# Designing a minibinder against a VOC domain-containing protein

The surface we are looking at is a broad stretch of strands and loops on a VOC domain-containing protein, together with the tail of its chain. A 72-residue minibinder covers it, laying a helix across the strands and pairing one of its own strands with the tail.

Target sequence: MSRVQLALNVADLEGSVAFYAKLFGTEPAKRRPGYANFAITEPPLKLVLIEGEPGQDTRLDHLGVEVTTTDQVTAATERLREAGLATFEENDTSCCYALQDKVWVHGPGREPWEVYVVKAEADALGKGPAPAEGCCAEDQPTRKW

Starting binder: GAIVEITLFDPFGREFVYRLELPEAEADRLSPNDPDSIDEMSRLLIAALRAGGYSSAEVAEARRMFARRYYQ

The predicted pose of the binder on its target:
Amino acid sequence: MSRVQLALNVADLEGSVAFYAKLFGTEPAKRRPGYANFAITEPPLKLVLIEGEPGQDTRLDHLGVEVTTTDQVTAATERLREAGLATFEENDTSCCYALQDKVWVHGPGREPWEVYVVKAEADALGKGPAPAEGCCAEDQPTRKW
Amino acid sequence: GAIVEITLFDPFGREFVYRLELPEAEADRLSPNDPDSIDEMSRLLIAALRAGGYSSAEVAEARRMFARRYYQ
């Protein structure tokens, strides 16, 4: 199942959380520093709130389509490119091996859209695809995030 | 101290690399695969940017990029 994502940049994160909890009748599904999201079932919507500058108006941060598999992201990337759209792929791994987990495209007004899959929740974030042998070099003075 | 390097992207593919100097034990303890480490790194990044004289707009952009990468 896929769902639309609406991500907003908000000056008052706590106030926005309180407002949207009332508007949709549900509590946030996730809260992190400067971040919250809601998993709304009717309509199917992932509402994301990201803290911005003090005093700013609420603004669109980005839009998205959440899919359930990496293959769906790959298929979307191929379809979008065949349709003539420029894409930007973003891959995430804790080591040097990566699978595509999102693709970005932009509307004619520069509105960013991502098609993405959510990796396992916070308790399981440490278990991505197996990294390639030897890419997590020891004795490096720089730690990569 | 150890250098922790955080690579983030805006939605248009522009790359931003942030380097934080942390005590070696802390750098070794923090993991991008651990939710508590991710929250702590978020706070460390924001604090470091503010201490480094980045504008509020630059700090807010870093927060958005970090959240998009680590908090979905």
């Amino acid at each position: 199942m896929s769902r639309v994502q609406l991500a907003l940049n908000v000056a008052d994160l706590e106030g926005s959380v309180a407002f949207y909890a009332k508007l949709f009748g549900t509590e946030p599904a996730k809260r992190r520093p400067g971040y919250a999201n809601f998993a709304i079932t009717e309509p199917p919507l992932k509402l994301v709130l990201i803290e911005g500058e003090p005093g700013q108006d609420t603004r669109l941060d980005h839009l998205g389509v959440e899919v359930t598999t990496t293959d769906q992201v790959t298929a979307a990337t191929e379809r979008l490119r065949e349709a003539g759209l420029a894409t930007f792929e973003e891959n995430d791994t804790s080591c040097c091996y990566a699978l595509q987990d999102k693709v970005w495209v932009h509307g004619p007004g520069r509105e960013p859209w991502e098609v993405y899959v959510v990796k396992a929740e916070a308790d399981a974030l440490g278990k991505g695809p197996a990294p390639a042998e030897g890419c997590c070099a020891e004795d490096q003075p720089t730690r990569k995030w | 101290g150890a250098i922790v390097e955080i690579t983030l992207f805006d939605p248009f593919g522009r790359e931003f690399v942030y380097r934080l100097e942390l005590p070696e034990a802390e750098a070794d303890r923090l993991s991008p695969n651990d939710p508590d480490s991710i929250d702590e790194m978020s706070r460390l990044l924001i604090a470091a940017l503010r201490a480094g004289g980045y504008s509020s707009a630059e700090v807010a952009e870093a927060r958005r990029m970090f959240a998009r990468r680590y908090y979905q």

None of these binders has been made or assayed, so every structure and outcome is a computed prediction. We compare each variant with the best design so far, and a substitution stays only if it improves on that design.

## Helix 3 and the binder's loops

We begin with R69→Y, in the binder's third helix, which is predicted to be tolerated. The arginine only grazes target E90 and N91, and the tyrosine grazes N91 alone. Neither engages much here, and we keep the starting design.

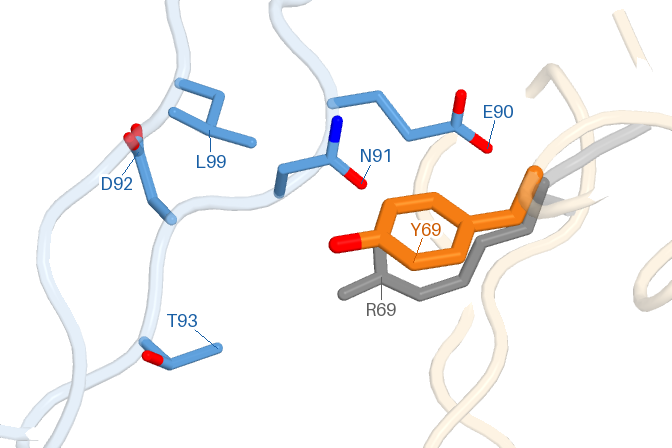
R69→Y near target E90, N91 and D92, with the old side chain gray, the new one orange and target residues blue. The close-ups each come from a single predicted structure, whose polar contacts are dashed; the description keeps to bonds found in a majority of the models.

With N33→V, in a binder loop, the variant is more likely to bind, by the model. The asparagine just brushes target S94, whereas the valine rests against target Y97, a ring that probably suits a nonpolar partner better. Binder P32 also reaches Y97, and binder R68 and R69 gain backbone hydrogen bonds to target Q100, though binder Y71 loses one to target Y35. This becomes the best design so far.

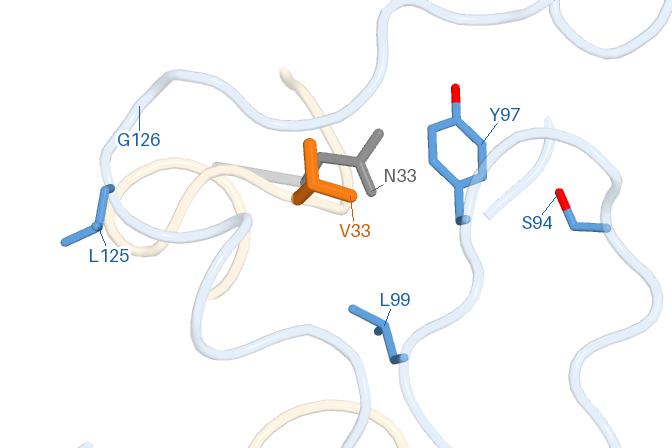
N33→V with target S94, Y97 and L99.

G13→A, in the second strand, scores level with that design. The added methyl turns a faint contact with target F88 into packing against F88 and E90. But binder F9 lets go of F88, so the gain may simply be offset. Glycine stays.

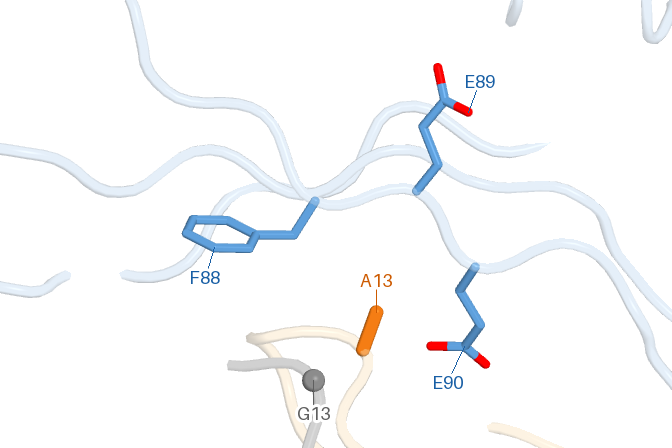
G13→A beside target F88 and E90.

Back in helix 3, S56→N makes no appreciable difference to predicted binding. Serine hydrogen-bonds to target E53, while asparagine only skims E53 and P54. That bond seems to be worth little, perhaps because water competes for it.

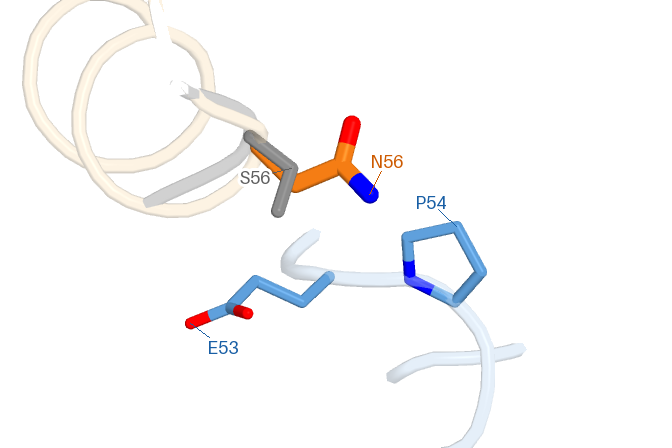
S56→N next to target E53 and P54.

Near the end of the same helix, Y71→N is predicted to be damaging. The tyrosine lies against target R32, P33 and Y35, with a backbone hydrogen bond to K30. Asparagine keeps most of this and adds a backbone bond to Y35, but no longer covers P33. A small amide is probably a poor replacement for a broad ring.

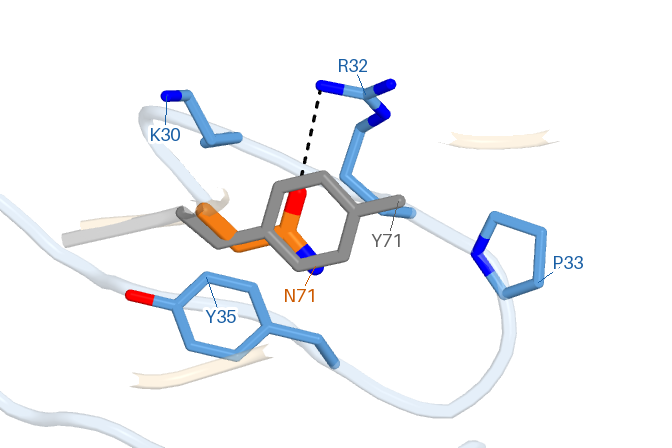
Y71→N among target K30, R32, P33 and Y35.

The longer amide, Y71→Q, also scores below the best design so far. Glutamine retains the contacts with target K30, R32 and Y35, but exchanges packing against P33 for a hydrogen bond to its backbone. Both amides thus lose the same contact, which suggests that this patch prefers an aromatic face to another hydrogen bond. We keep the tyrosine.

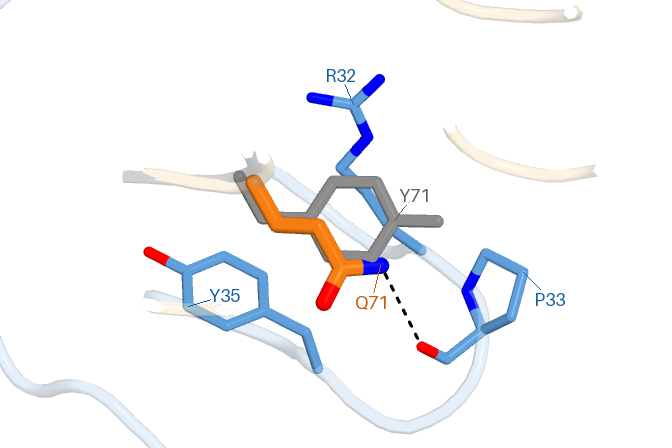
Y71→Q with target R32, P33 and Y35.

## Helix 2, strand 1 and the target's tail

M41→I, in the second helix, is tolerated in the prediction. Both side chains press against W145, the target's terminal tryptophan, and binder S37 now touches it too. A branched hydrophobe apparently serves about as well as a flexible one, and methionine remains.

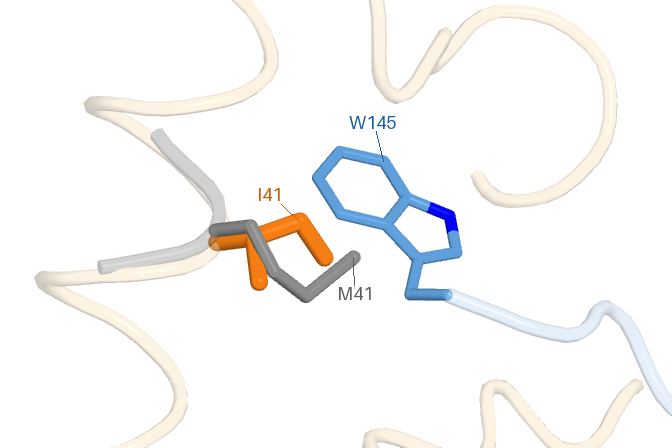
M41→I against target W145.

In the loop after the first strand, F12→Y leaves the variant about as likely to bind, by the model. Phenylalanine leans on target H106 and R110. Tyrosine holds on to H106 and trades the packing with R110 for a hydrogen bond to its backbone, with no net benefit.

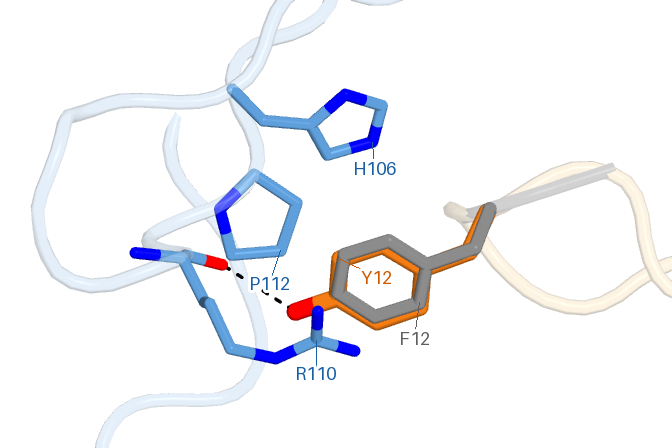
F12→Y near target H106, R110 and P112.

R43→I, in helix 2, scores far below the best design so far. The arginine hardly reaches target P33, and the isoleucine sits against it, which looks like a gain. Yet the whole binder shifts: its P32 and V33 leave target Y97, and its F9 leaves target F88. Those losses may account for the drop, although the local contact doesn't explain the movement. Arginine stays.

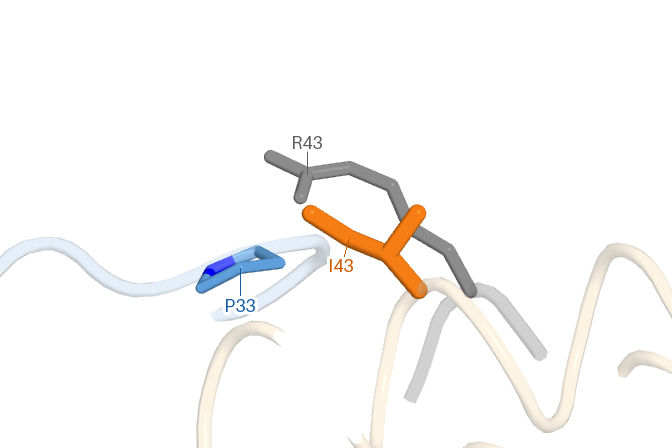
R43→I beside target P33.

At the start of strand 1, I3→R has no clear effect on predicted binding. Position 3 pairs with target R143 through main-chain hydrogen bonding, which arginine preserves while adding a contact with target T142. The backbone seems to do the work here.

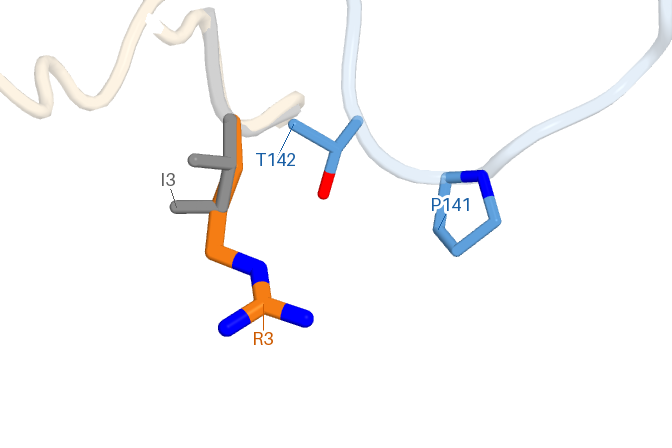
I3→R alongside target P141 and T142.

M41→Q makes the variant far less likely to bind, by the model. Methionine nestles against target W145, but with glutamine the complex cannot be placed reliably, so we have no new contacts to read. Since isoleucine is tolerated, the likely problem is polarity: an amide may disrupt the greasy seat for the tryptophan, or the binder's own core. We keep methionine.

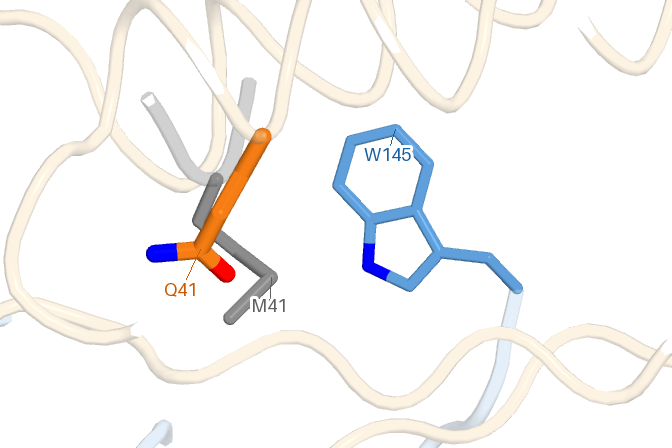
M41→Q with target W145.

I6→V, in strand 1, scores on a par with the best design so far. Valine is one carbon shorter but still meets target W145, as binder S37 now does. This side of the tryptophan's seat appears to accept a small trim.

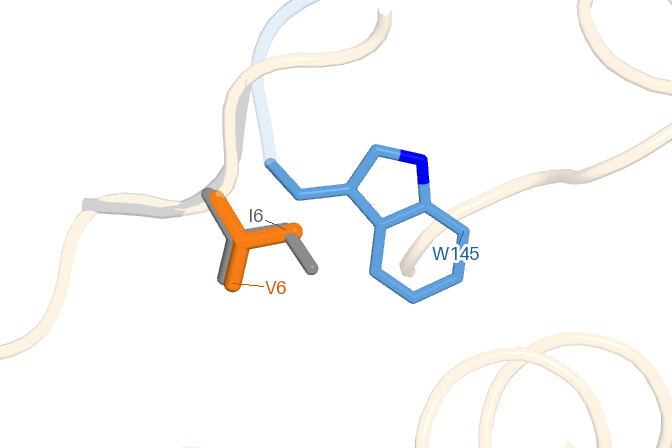
I6→V against target W145.

Next door, T7→M is predicted to be neutral. Both residues form a backbone-to-backbone hydrogen bond with target W145. As at position 3, a very different side chain leaves the strand pairing intact, and neither substitution is carried forward.

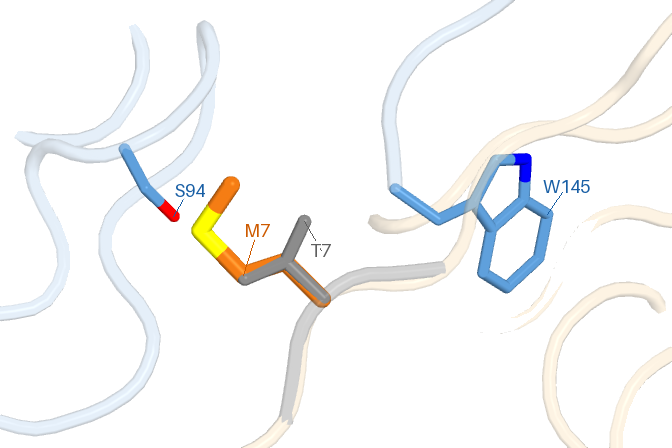
T7→M near target S94 and W145.

## Helix 3 and its neighbors on the target's strands and loops

Returning to helix 3, S56→L is predicted to be tolerated. Leucine replaces the hydrogen bond to target E53 with simple packing against that residue. Serine, asparagine and leucine all fare alike, so the target seems to ask little of this position.

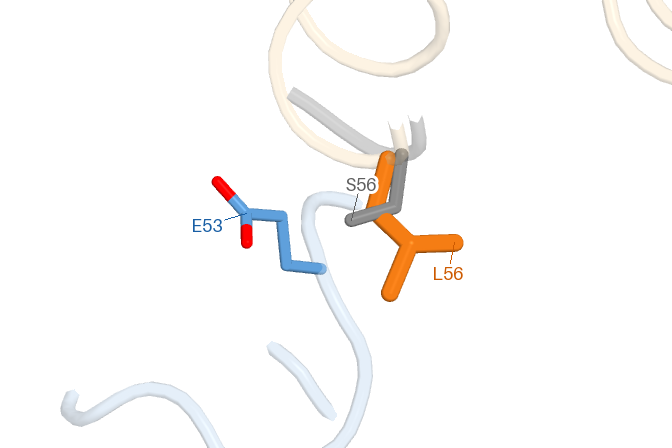
S56→L beside target E53.

M65→L, further along the helix, is predicted to be advantageous. Neither residue makes a lasting contact with the target, so any effect is presumably indirect. Binder R43 now settles against target P33, binder R63 hydrogen-bonds to that proline's backbone, and binder R69 meets target L99. In exchange, binder R64 leaves target I50 and R69 loses a bond to target W145. Leucine favors helices and is less flexible than methionine, so it may steady helix 3. The best design so far now carries both V33 and L65.

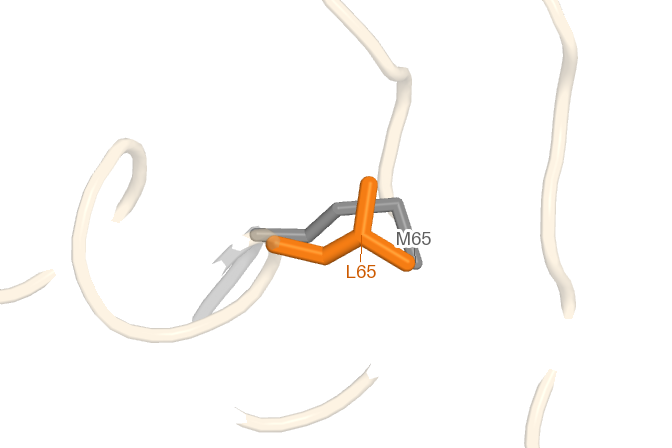
M65→L, with no target residue close enough to be drawn.

F9→L, in strand 1, scores about the same as this new design. The phenylalanine spans target F88 and E90, while leucine reaches only E90. The contact between the two rings appears dispensable, but dropping it gains nothing, and F9 stays.

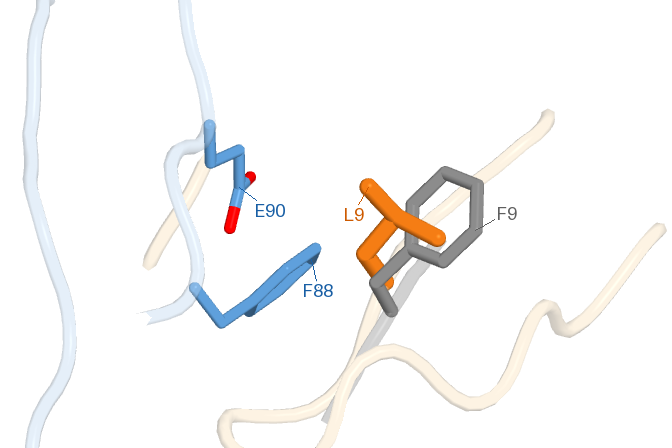
F9→L with target F88 and E90.

With A67→I, in helix 3, the model finds binding less likely. Alanine fits against target Y35 and I50, and isoleucine touches both of these plus G34. Meanwhile binder A60 loses target G52, and binder R63 loses G34 and its bond to the backbone of P33. The extra bulk probably props the helix away from the surface, so we keep alanine.

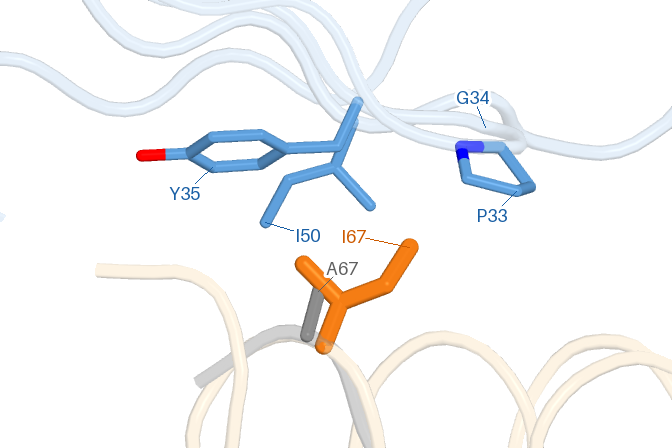
A67→I among target G34, Y35 and I50.

One turn earlier, R63→L scores below the best design so far. Arginine runs along target G34 and E51 and hydrogen-bonds to the backbone of P33. Leucine keeps the packing and adds target I50, but cannot donate that bond. Contacts also rearrange elsewhere, with binder R69 leaving target L99. The site seems to prefer a long side chain with a polar tip, and arginine is retained.

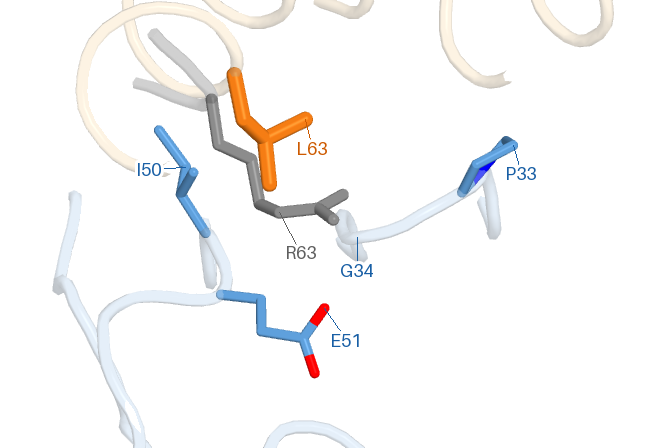
R63→L with target P33, G34, I50 and E51.

In helix 2, D39→S is damaging in the prediction. Aspartate forms a salt bridge with target R32 and touches P33; serine keeps only the contact with P33. Binder R63 also loses its bond to that proline's backbone. The missing charge is the likeliest cause, and aspartate stays.

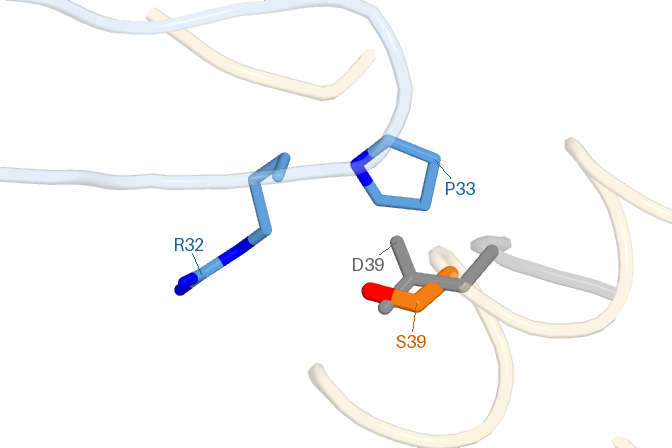
D39→S beside target R32 and P33.

## The interface as a whole

The best design overall carries N33→V and M65→L. It scores far above the starting binder, and its interface is predicted with confidence.

Final binder: GAIVEITLFDPFGREFVYRLELPEAEADRLSPVDPDSIDEMSRLLIAALRAGGYSSAEVAEARRLFARRYYQ

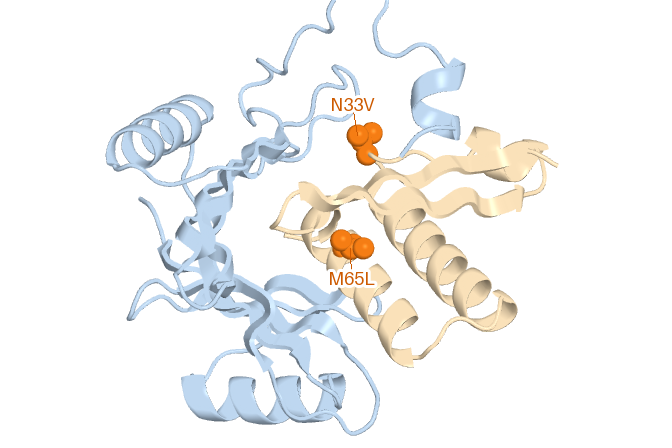
The final complex, with the target pale blue, the binder pale orange and the side chains that differ from the start as orange spheres.

So what does this target want? At its tail, the predictions favor strand pairing with R143 and W145, and a nonpolar seat for the tryptophan that includes binder I6, I38, M41 and Y70. Position 41 accepts methionine or isoleucine, but not glutamine. Nearby, a small hydrophobe at binder position 33 suits target Y97 and L99.

Around target R32, P33 and Y35, the predictions favor an aromatic ring at binder position 71, a negative charge at 39, a long hydrogen-bond donor at 63 and a small side chain at 67. Arginine is preferred to isoleucine at 43, and leucine to methionine at 65, away from the target. Binder R64 and R68 form salt bridges with target D61, though no variant tests them.

The model is more permissive at binder positions 3, 7, 9, 12, 13 and 56, at least for the substitutions tried. What it disfavors is a polar group at 41, an amide at 71, bulk at 67, and the loss of charged side chains around target P33, even when a nonpolar replacement adds a contact.